# A nanobody against adenylate kinase

The starting design is a nanobody that sits against a helix and the adjoining loop of adenylate kinase from Uliginosibacterium sp. Every structure and outcome here is computed, and none comes from a binding experiment.

Target sequence: MRIHILGASGSGTSTLGRALAQALPAPFFDSDDFYWEPTEPPYRTPRTHDARRAALVSAVEGLPSWIVAGSMMGWGDALIPAFDLVVYLAIPPEIRLARLRAREQARFGDRLARGGDMHADHANFMDWAARYDTGGLDIRSRASHARWMTLLACPVLPIEGDLSTEARLTKVSAMLSASPRATPPSPLWLAERRDAHPDWPSE

Starting nanobody: EVQLVESGGGLVQTGDSLRLSCAASGSTSGIEATAWFRQAPGKQRELVARVLRDGSTEYADFAKVRFTISRDTAKQTVYLQMSSLRPEDTAVYYCAVYQNFRSYWGQGTQVTVSS

The two are predicted to dock like this:
């Protein structure tokens, strides 16, 4: 079972992903680990698209199951045919942004303050995150994620609201139990055979 | 909820043309995209073409020259016009609709291209 968990930054994709990885079990991957060069301070130097894609593909290649949390829009699209399920997490923006701010403060502390070495990085990140719900197709937004999801050949399970990780895990588990091994819809093998000159719509 | 019905598949010969139809019914407002996918035996399901809410279209590389997707909003129907068909186009063709971060799928229509 190969599962991708998508949503705005601060929607809880990594938290759900780790919980799901424990429950299956399956290997867990965070897309940010492939997006960024491992620098100090972190999250400063993105890898090239080719490097991101190669690292992610190499990490999951040959595995019968895995969970990847976090957006891979535009750089991880090579994995789209391998997805068995995509989970989309949506929570109210004010809750999401408050959690992002708290998580950043807990992780980096005074480095985020004016004069700290991550002050500008933090300000840029929060500005970027705040535009998710109102942004257009030119940035990582609800609109661009909705468009990206039209490339998916697998089921999509939206989970809306500020639900606990346990409640989200229950919804995913119910979806997995109802789906016979994440098999696509069964084709109907009804051969409606017309003569050698079928009546085709003129359009 | 959206219900989809594909039609227009069948057995044809190499070089023939075929037009697939995907008729949508139910709660069809707010559709972000309609797409055609195909799945050959033993292969993964792959995108053929899609039409977005703004009317723009996108094609897989193998489809760019030979296939055309179009939409009739009055009939709530999306078409895939396939020309110069080849045996490697043999597959079940699926219509998908994307709405409110959900995907809805038809039952599929078989296309078989004999040599």

Numbering runs sequentially along each chain, without an antibody scheme. Pro81, Tyr88 and all residues above 115 are the target's; the others named are the nanobody's.

Glu32 and Ala33 of CDR1, Arg50 of CDR2 and Tyr98 of CDR3 surround Thr150 on the target helix. Leu52 meets target Arg147, Phe101 lies near target Tyr88 and Met149, and Arg102 reaches target Pro158. Framework residues Phe37, Arg45 and Trp105 cover Ala153 in the target loop, while Gln44 touches target Pro81.

## Around target Thr150

What do Glu32Asp, Arg50Gly, Tyr98Phe and Arg102Tyr do together? Glu32 touches Thr150, and Arg102 touches Pro158. Arg50 contacts Leu151 and hydrogen-bonds to Thr150 and the Arg147 backbone. Tyr98 rests on Met149 and Thr150, bonding to the backbone of Thr150 and Leu152.

Prediction: The mutant ranks far worse than the start, which remains the running best. It cannot be placed reliably. Losing the hydrogen bonds of Arg50 is a plausible cause, though no replacement is isolated.

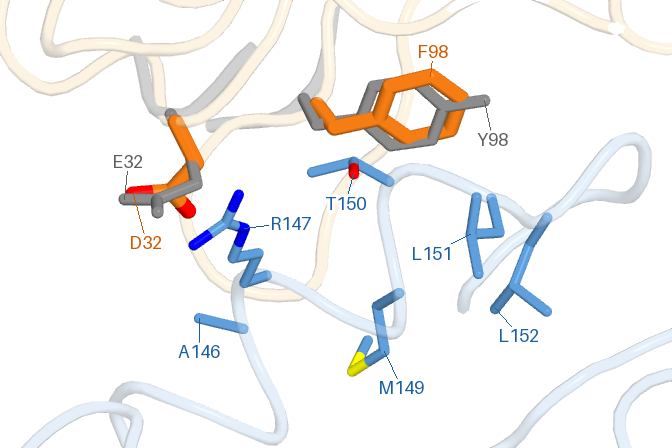
Tyr98Phe and Glu32Asp are overlaid on the earlier pose, with old side chains gray, new ones orange and target residues, including Met149 and Thr150, blue. Only one of the repeated predictions is pictured each time, with dashes for its possible hydrogen bonds; only those that persist from model to model count as bonds in the text.

How does the design respond to Glu32Gly, Ala33Val, Leu52Tyr and Tyr98Gly? Glu32, Ala33 and Tyr98 all meet Thr150, while Leu52 lies against Arg147.

Prediction: It is predicted to bind much more weakly, and its pose is uncertain. Glycine at 98 leaves no side chain to cover Met149 and Thr150, which may contribute.

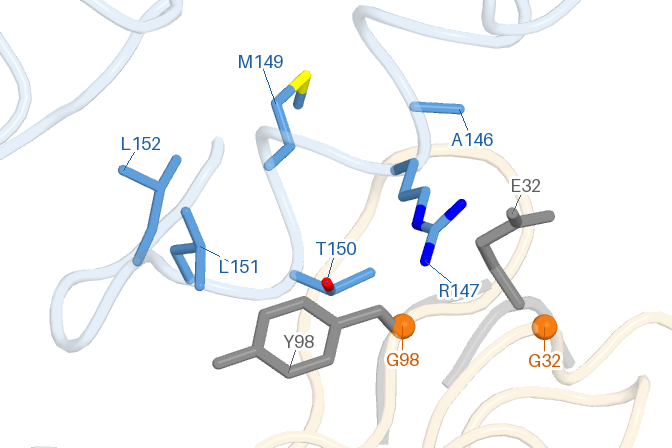
Tyr98Gly and Glu32Gly are superimposed on the earlier pose beside target Met149 and Thr150.

What about Glu32Val with Glu58Arg? Glu32 rests on Thr150, whereas Glu58 has no stable partner on the target.

Prediction: The calculation strongly disfavors the pair. Val32 makes no lasting contact, Arg58 only grazes His197 and Asp199, and Arg50 leaves Leu151. Removing two negative charges and adding a positive one may suit this arginine-bearing helix poorly.

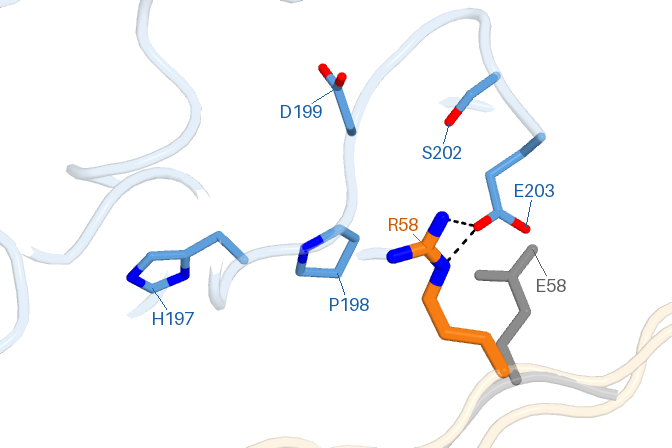
Glu58Arg appears near target His197 and Asp199, with the old binder overlaid on the new pose.

## The helix face from Arg142 to Leu151

What follows from Glu32Tyr, Leu52Tyr, Tyr98Thr and Phe101Trp? The first three original residues line the helix at Arg147, Met149 and Thr150. Phe101 nestles against target Tyr88, Arg142, Ala146 and Met149.

Prediction: This mutant underperforms badly in silico, with no dependable pose. Three bulkier rings might crowd the interface, while threonine offers less nonpolar surface at 98.

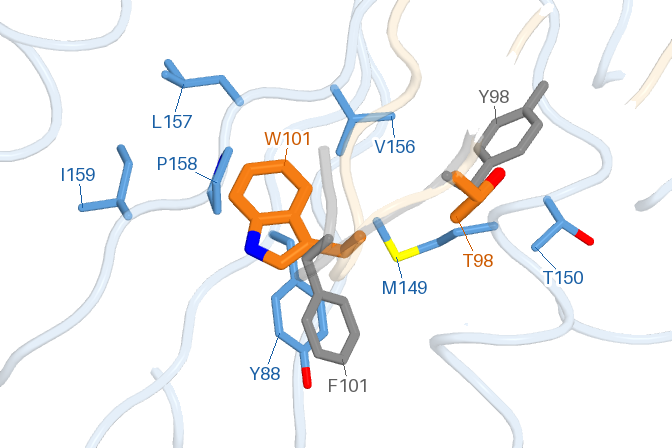
Phe101Trp and Tyr98Thr are laid onto the earlier pose near target Tyr88, Met149 and Pro158.

How do Ser56Glu, Tyr98Val, Phe101Ser and Arg102Tyr fare? Ser56 has no regular target contact, the rings at 98 and 101 share Met149, and Arg102 meets Pro158.

Prediction: Together they are predicted to be very harmful. No reliable complex emerges, perhaps because both rings around Met149 are gone.

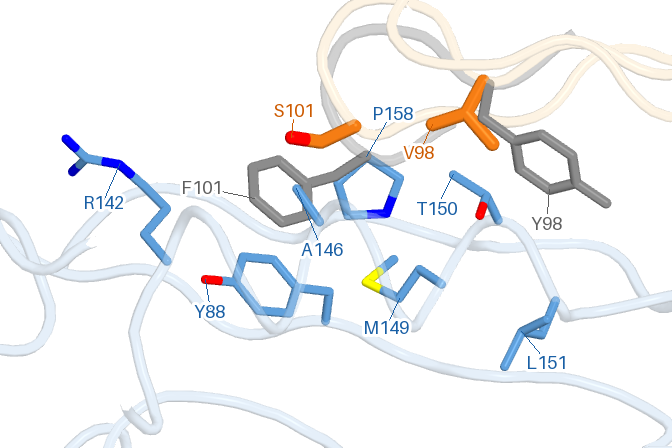
Phe101Ser and Tyr98Val are overlaid on the earlier pose by target Tyr88, Arg142 and Met149.

What happens with Arg50Tyr and Arg102Lys? Arg50 bonds to Thr150 and the Arg147 backbone, and Arg102 leans on Pro158.

Prediction: The pair ranks far worse, and its placement is unresolved. Lysine keeps a long, positive side chain, whereas tyrosine cannot reproduce arginine's spread of hydrogen-bond donors, so position 50 is the likelier cause.

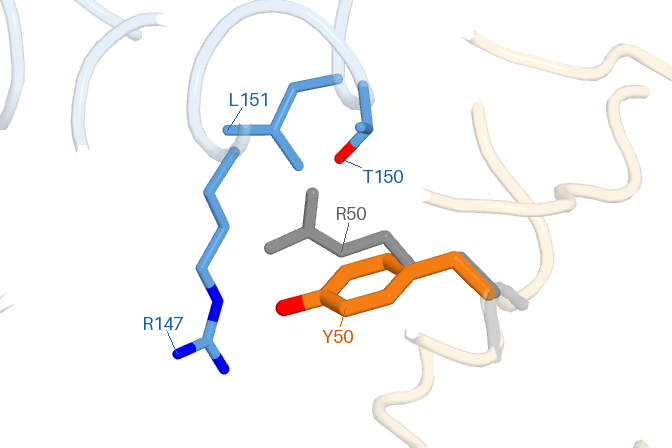
Arg50Tyr is superimposed on the earlier pose beside target Arg147, Thr150 and Leu151.

Where do Leu52Tyr, Glu58Asn, Tyr98His and Ser103Ala lead? Leu52 contacts Arg147, Glu58 lacks a steady partner, Tyr98 covers Met149 and Thr150, and Ser103 brushes Cys154, Pro155 and Val156.

Prediction: Binding is predicted to be much weaker. Polar histidine may be a poor neighbor for Met149, but there is no trustworthy pose to confirm this.

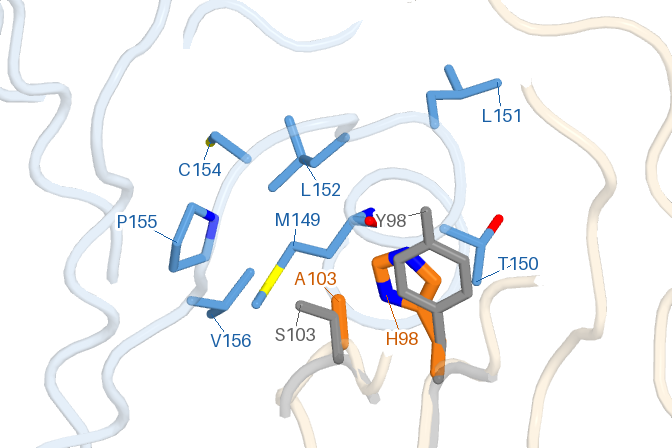
Tyr98His and Ser103Ala are laid onto the earlier pose near target Thr150, Cys154 and Val156.

What is the effect of Ser56Phe with Phe101Ala? Ser56 holds no target residue, while Phe101 spans target Tyr88, Arg142, Ala146 and Met149.

Prediction: The mutant is heavily disfavored by the calculation and finds no convincing pose. Alanine's methyl group probably cannot fill the space left by the ring.

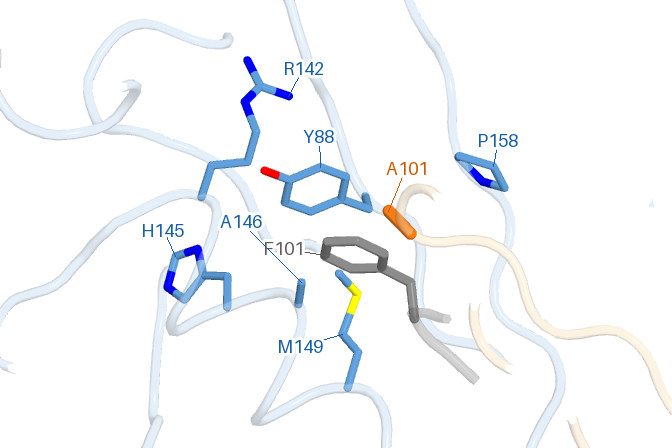
Phe101Ala is shown among target Tyr88, Arg142, Ala146 and Met149.

## Target Arg147 and the interface rim

How do Leu52Glu, Ser56His, Asn100Val and Arg102Tyr compare with the running best? Leu52 rests on Arg147 and Ser56 has no fixed partner. Asn100 skims Pro158, which Arg102 contacts more fully.

Prediction: They underperform by a wide margin in silico. Glutamate could in principle pair with Arg147, but the pose is too uncertain for contacts to explain the result.

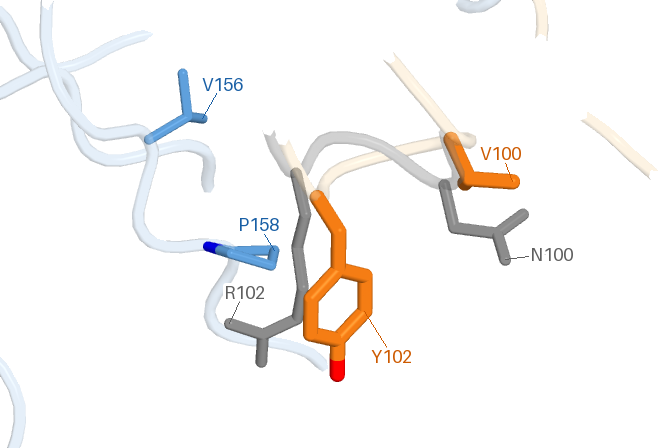
Arg102Tyr and Asn100Val are overlaid on the earlier pose beside target Val156 and Pro158.

What comes of Leu52Phe with Glu58Asp? Leu52 lies against Arg147, and Glu58 makes no persistent contact.

Prediction: The mutant ranks better and becomes the running best, carrying both replacements forward. Phe52 still meets Arg147, and Asp58 remains unengaged. Arg50 gains packing against Thr150 as Glu32 loses it. A flat ring may suit arginine's planar, charged tip, although the two replacements are not separated.

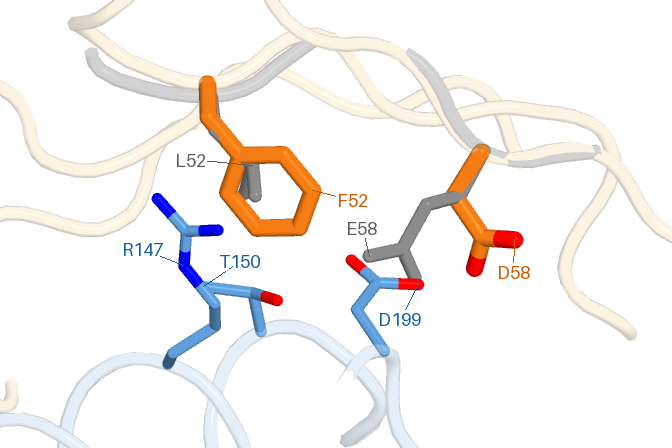
Leu52Phe and Glu58Asp appear with target Arg147, Thr150 and Asp199, the old binder overlaid on the new pose.

## The loop and strand from Leu152 to Pro158

What do Arg53Ser, Tyr98Phe, Asn100Asp and Ser103Asn change? Arg53 has no stable contact, and Tyr98 bonds to the target backbone. Asn100 lightly meets Pro158, as Ser103 does Cys154 through Val156.

Prediction: This mutant is predicted to bind more tightly, so all four replacements join the running best. Phe98 loses the hydrogen bonds but stays on Met149 and Thr150, while Asn103 bonds to the backbone of Leu152 and Cys154. Its amide may take over the polar role of the tyrosine hydroxyl. Phe37 also gains Leu151, Ser53 stays free, and Asp100 still only grazes Pro158.

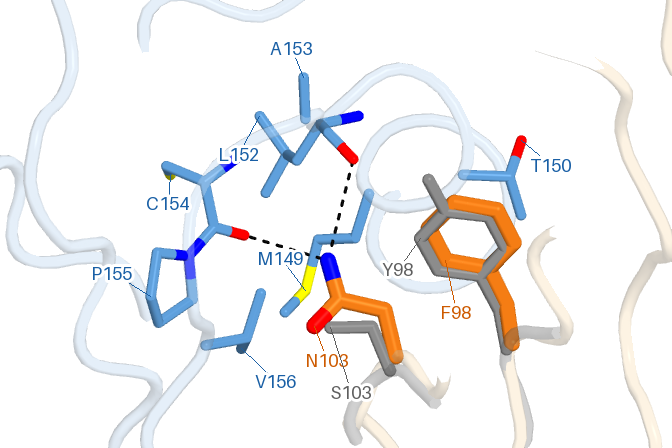
Tyr98Phe and Ser103Asn are shown with target Met149, Thr150, Leu152 and Cys154.

How does Ala33Ser with Arg102Trp fare? Ala33 sits against Thr150, and Arg102 against Pro158.

Prediction: The combination ranks far worse and cannot be positioned with confidence. Serine may bring unwanted polarity to a close contact, or tryptophan may be too bulky beside Pro158.

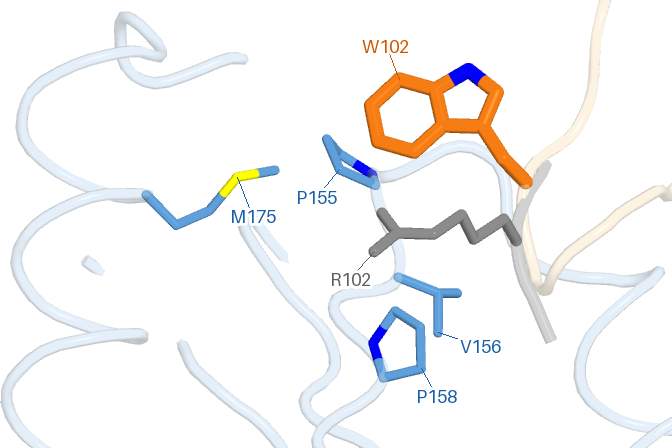
Arg102Trp is shown near target Pro155, Val156 and Pro158.

What if Phe52Leu, Phe98Tyr, Asp100Asn and Asn103Ser restore four starting residues? Phe52 touches Arg147, Phe98 covers Met149 and Thr150, Asp100 brushes Pro158, and Asn103 bonds to Leu152 and Cys154.

Prediction: The reversal is predicted to be harmful. Leu52 and Asn100 keep the same partners, Tyr98 bonds to the Leu152 backbone, and Ser103 to that of Cys154. Glu32 regains Thr150, but Phe37 loses its packing against Leu151, as does Arg50 against Thr150. A looser fit on the helix may be responsible.

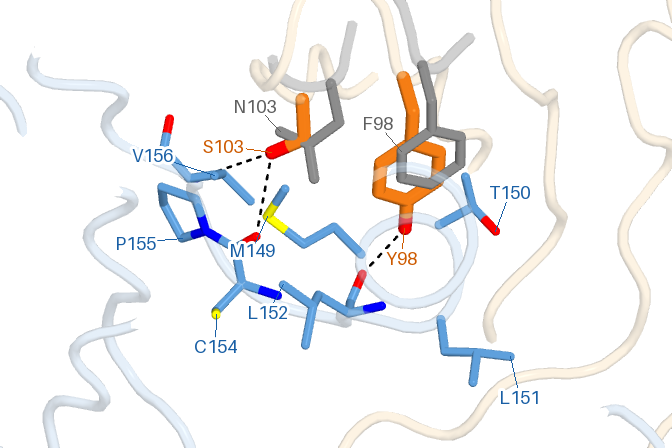
Phe98Tyr and Asn103Ser appear beside target Thr150, Leu152 and Cys154.

What results from Phe52Leu, Asp58Asn, Phe98Leu and Asn103Ser? The two rings contact Arg147, Met149 and Thr150, Asp58 has no steady partner, and Asn103 holds the loop backbone.

Prediction: The set is predicted to be harmless, ranking about level, and the running best is unchanged. Leu52 keeps Arg147, Leu98 reaches Ala146, Met149, Thr150 and Val156, and Ser103 lies against Val156 and bonds to its backbone. Glu32 gains Ala146 and Thr150, and Gln44 gains Pro184, while Arg50 loses packing against Thr150. The gains may offset the losses, and position 98 apparently need not be aromatic.

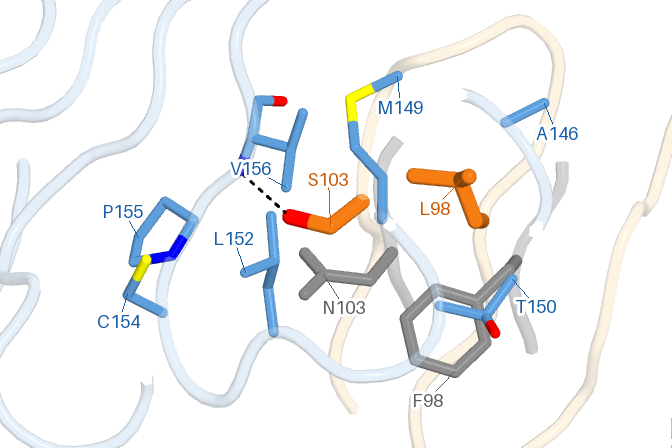
Phe98Leu and Asn103Ser are shown with target Ala146, Met149, Thr150 and Val156.

How do Phe52Leu, Asp58Arg, Asp100Asn and Asn103Ser perform? Phe52 meets Arg147, Asp58 is unengaged, Asp100 skims Pro158, and Asn103 bonds to Leu152 and Cys154.

Prediction: The calculation disfavors this mutant. Leu52 stays on Arg147, Arg58 reaches Leu151, Asn100 drifts from Pro158, and Ser103 bonds to the Val156 backbone. A salt bridge between nanobody Asp54 and target Arg147 disappears, which, along with the more positive charge, may explain the decline.

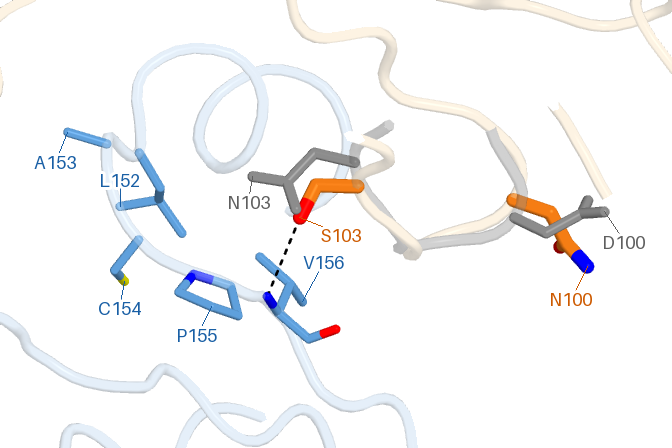
Asn103Ser and Asp100Asn appear with the target stretch from Leu152 to Val156.

## The whole interface

The best design carries Leu52Phe, Arg53Ser, Glu58Asp, Tyr98Phe, Asn100Asp and Ser103Asn. It ranks far better than the start, and its interface is modelled with confidence.

Final nanobody: EVQLVESGGGLVQTGDSLRLSCAASGSTSGIEATAWFRQAPGKQRELVARVFSDGSTDYADFAKVRFTISRDTAKQTVYLQMSSLRPEDTAVYYCAVFQDFRNYWGQGTQVTVSS

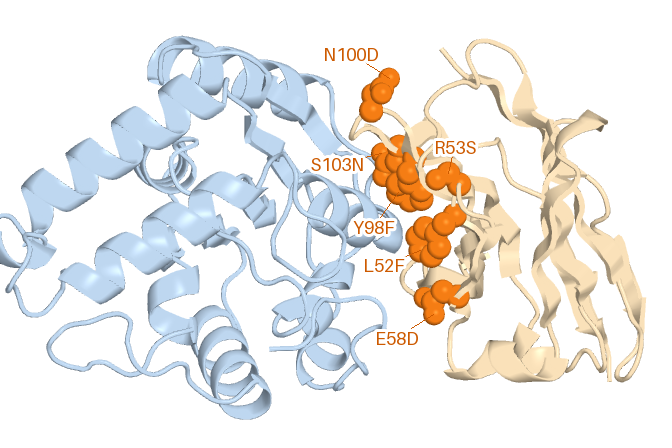
The final complex shows the target in pale blue and the nanobody in pale orange, with side chains that differ from the start as orange spheres.

The predictions favor nonpolar cover for target Met149 and Thr150, supplied by Phe101 and a sizable hydrophobic residue at 98. Phenylalanine serves there, as does leucine in one combination. They also favor Arg50 bonding to Thr150 and a small polar residue at 103, such as asparagine, to engage the target backbone. Phe37, Arg45 and Trp105 complete the cover around Ala153.

At target Arg147, the favored arrangement is Phe52 alongside salt bridges from Glu32 and Asp54. The calculations argue against arginine at 58, tyrosine at 52, small or strongly polar residues at 98, and replacing Glu32, Ala33, Arg50, Phe101 or Arg102. Every mutant combines several replacements, so each of these preferences is an inference from groups of changes.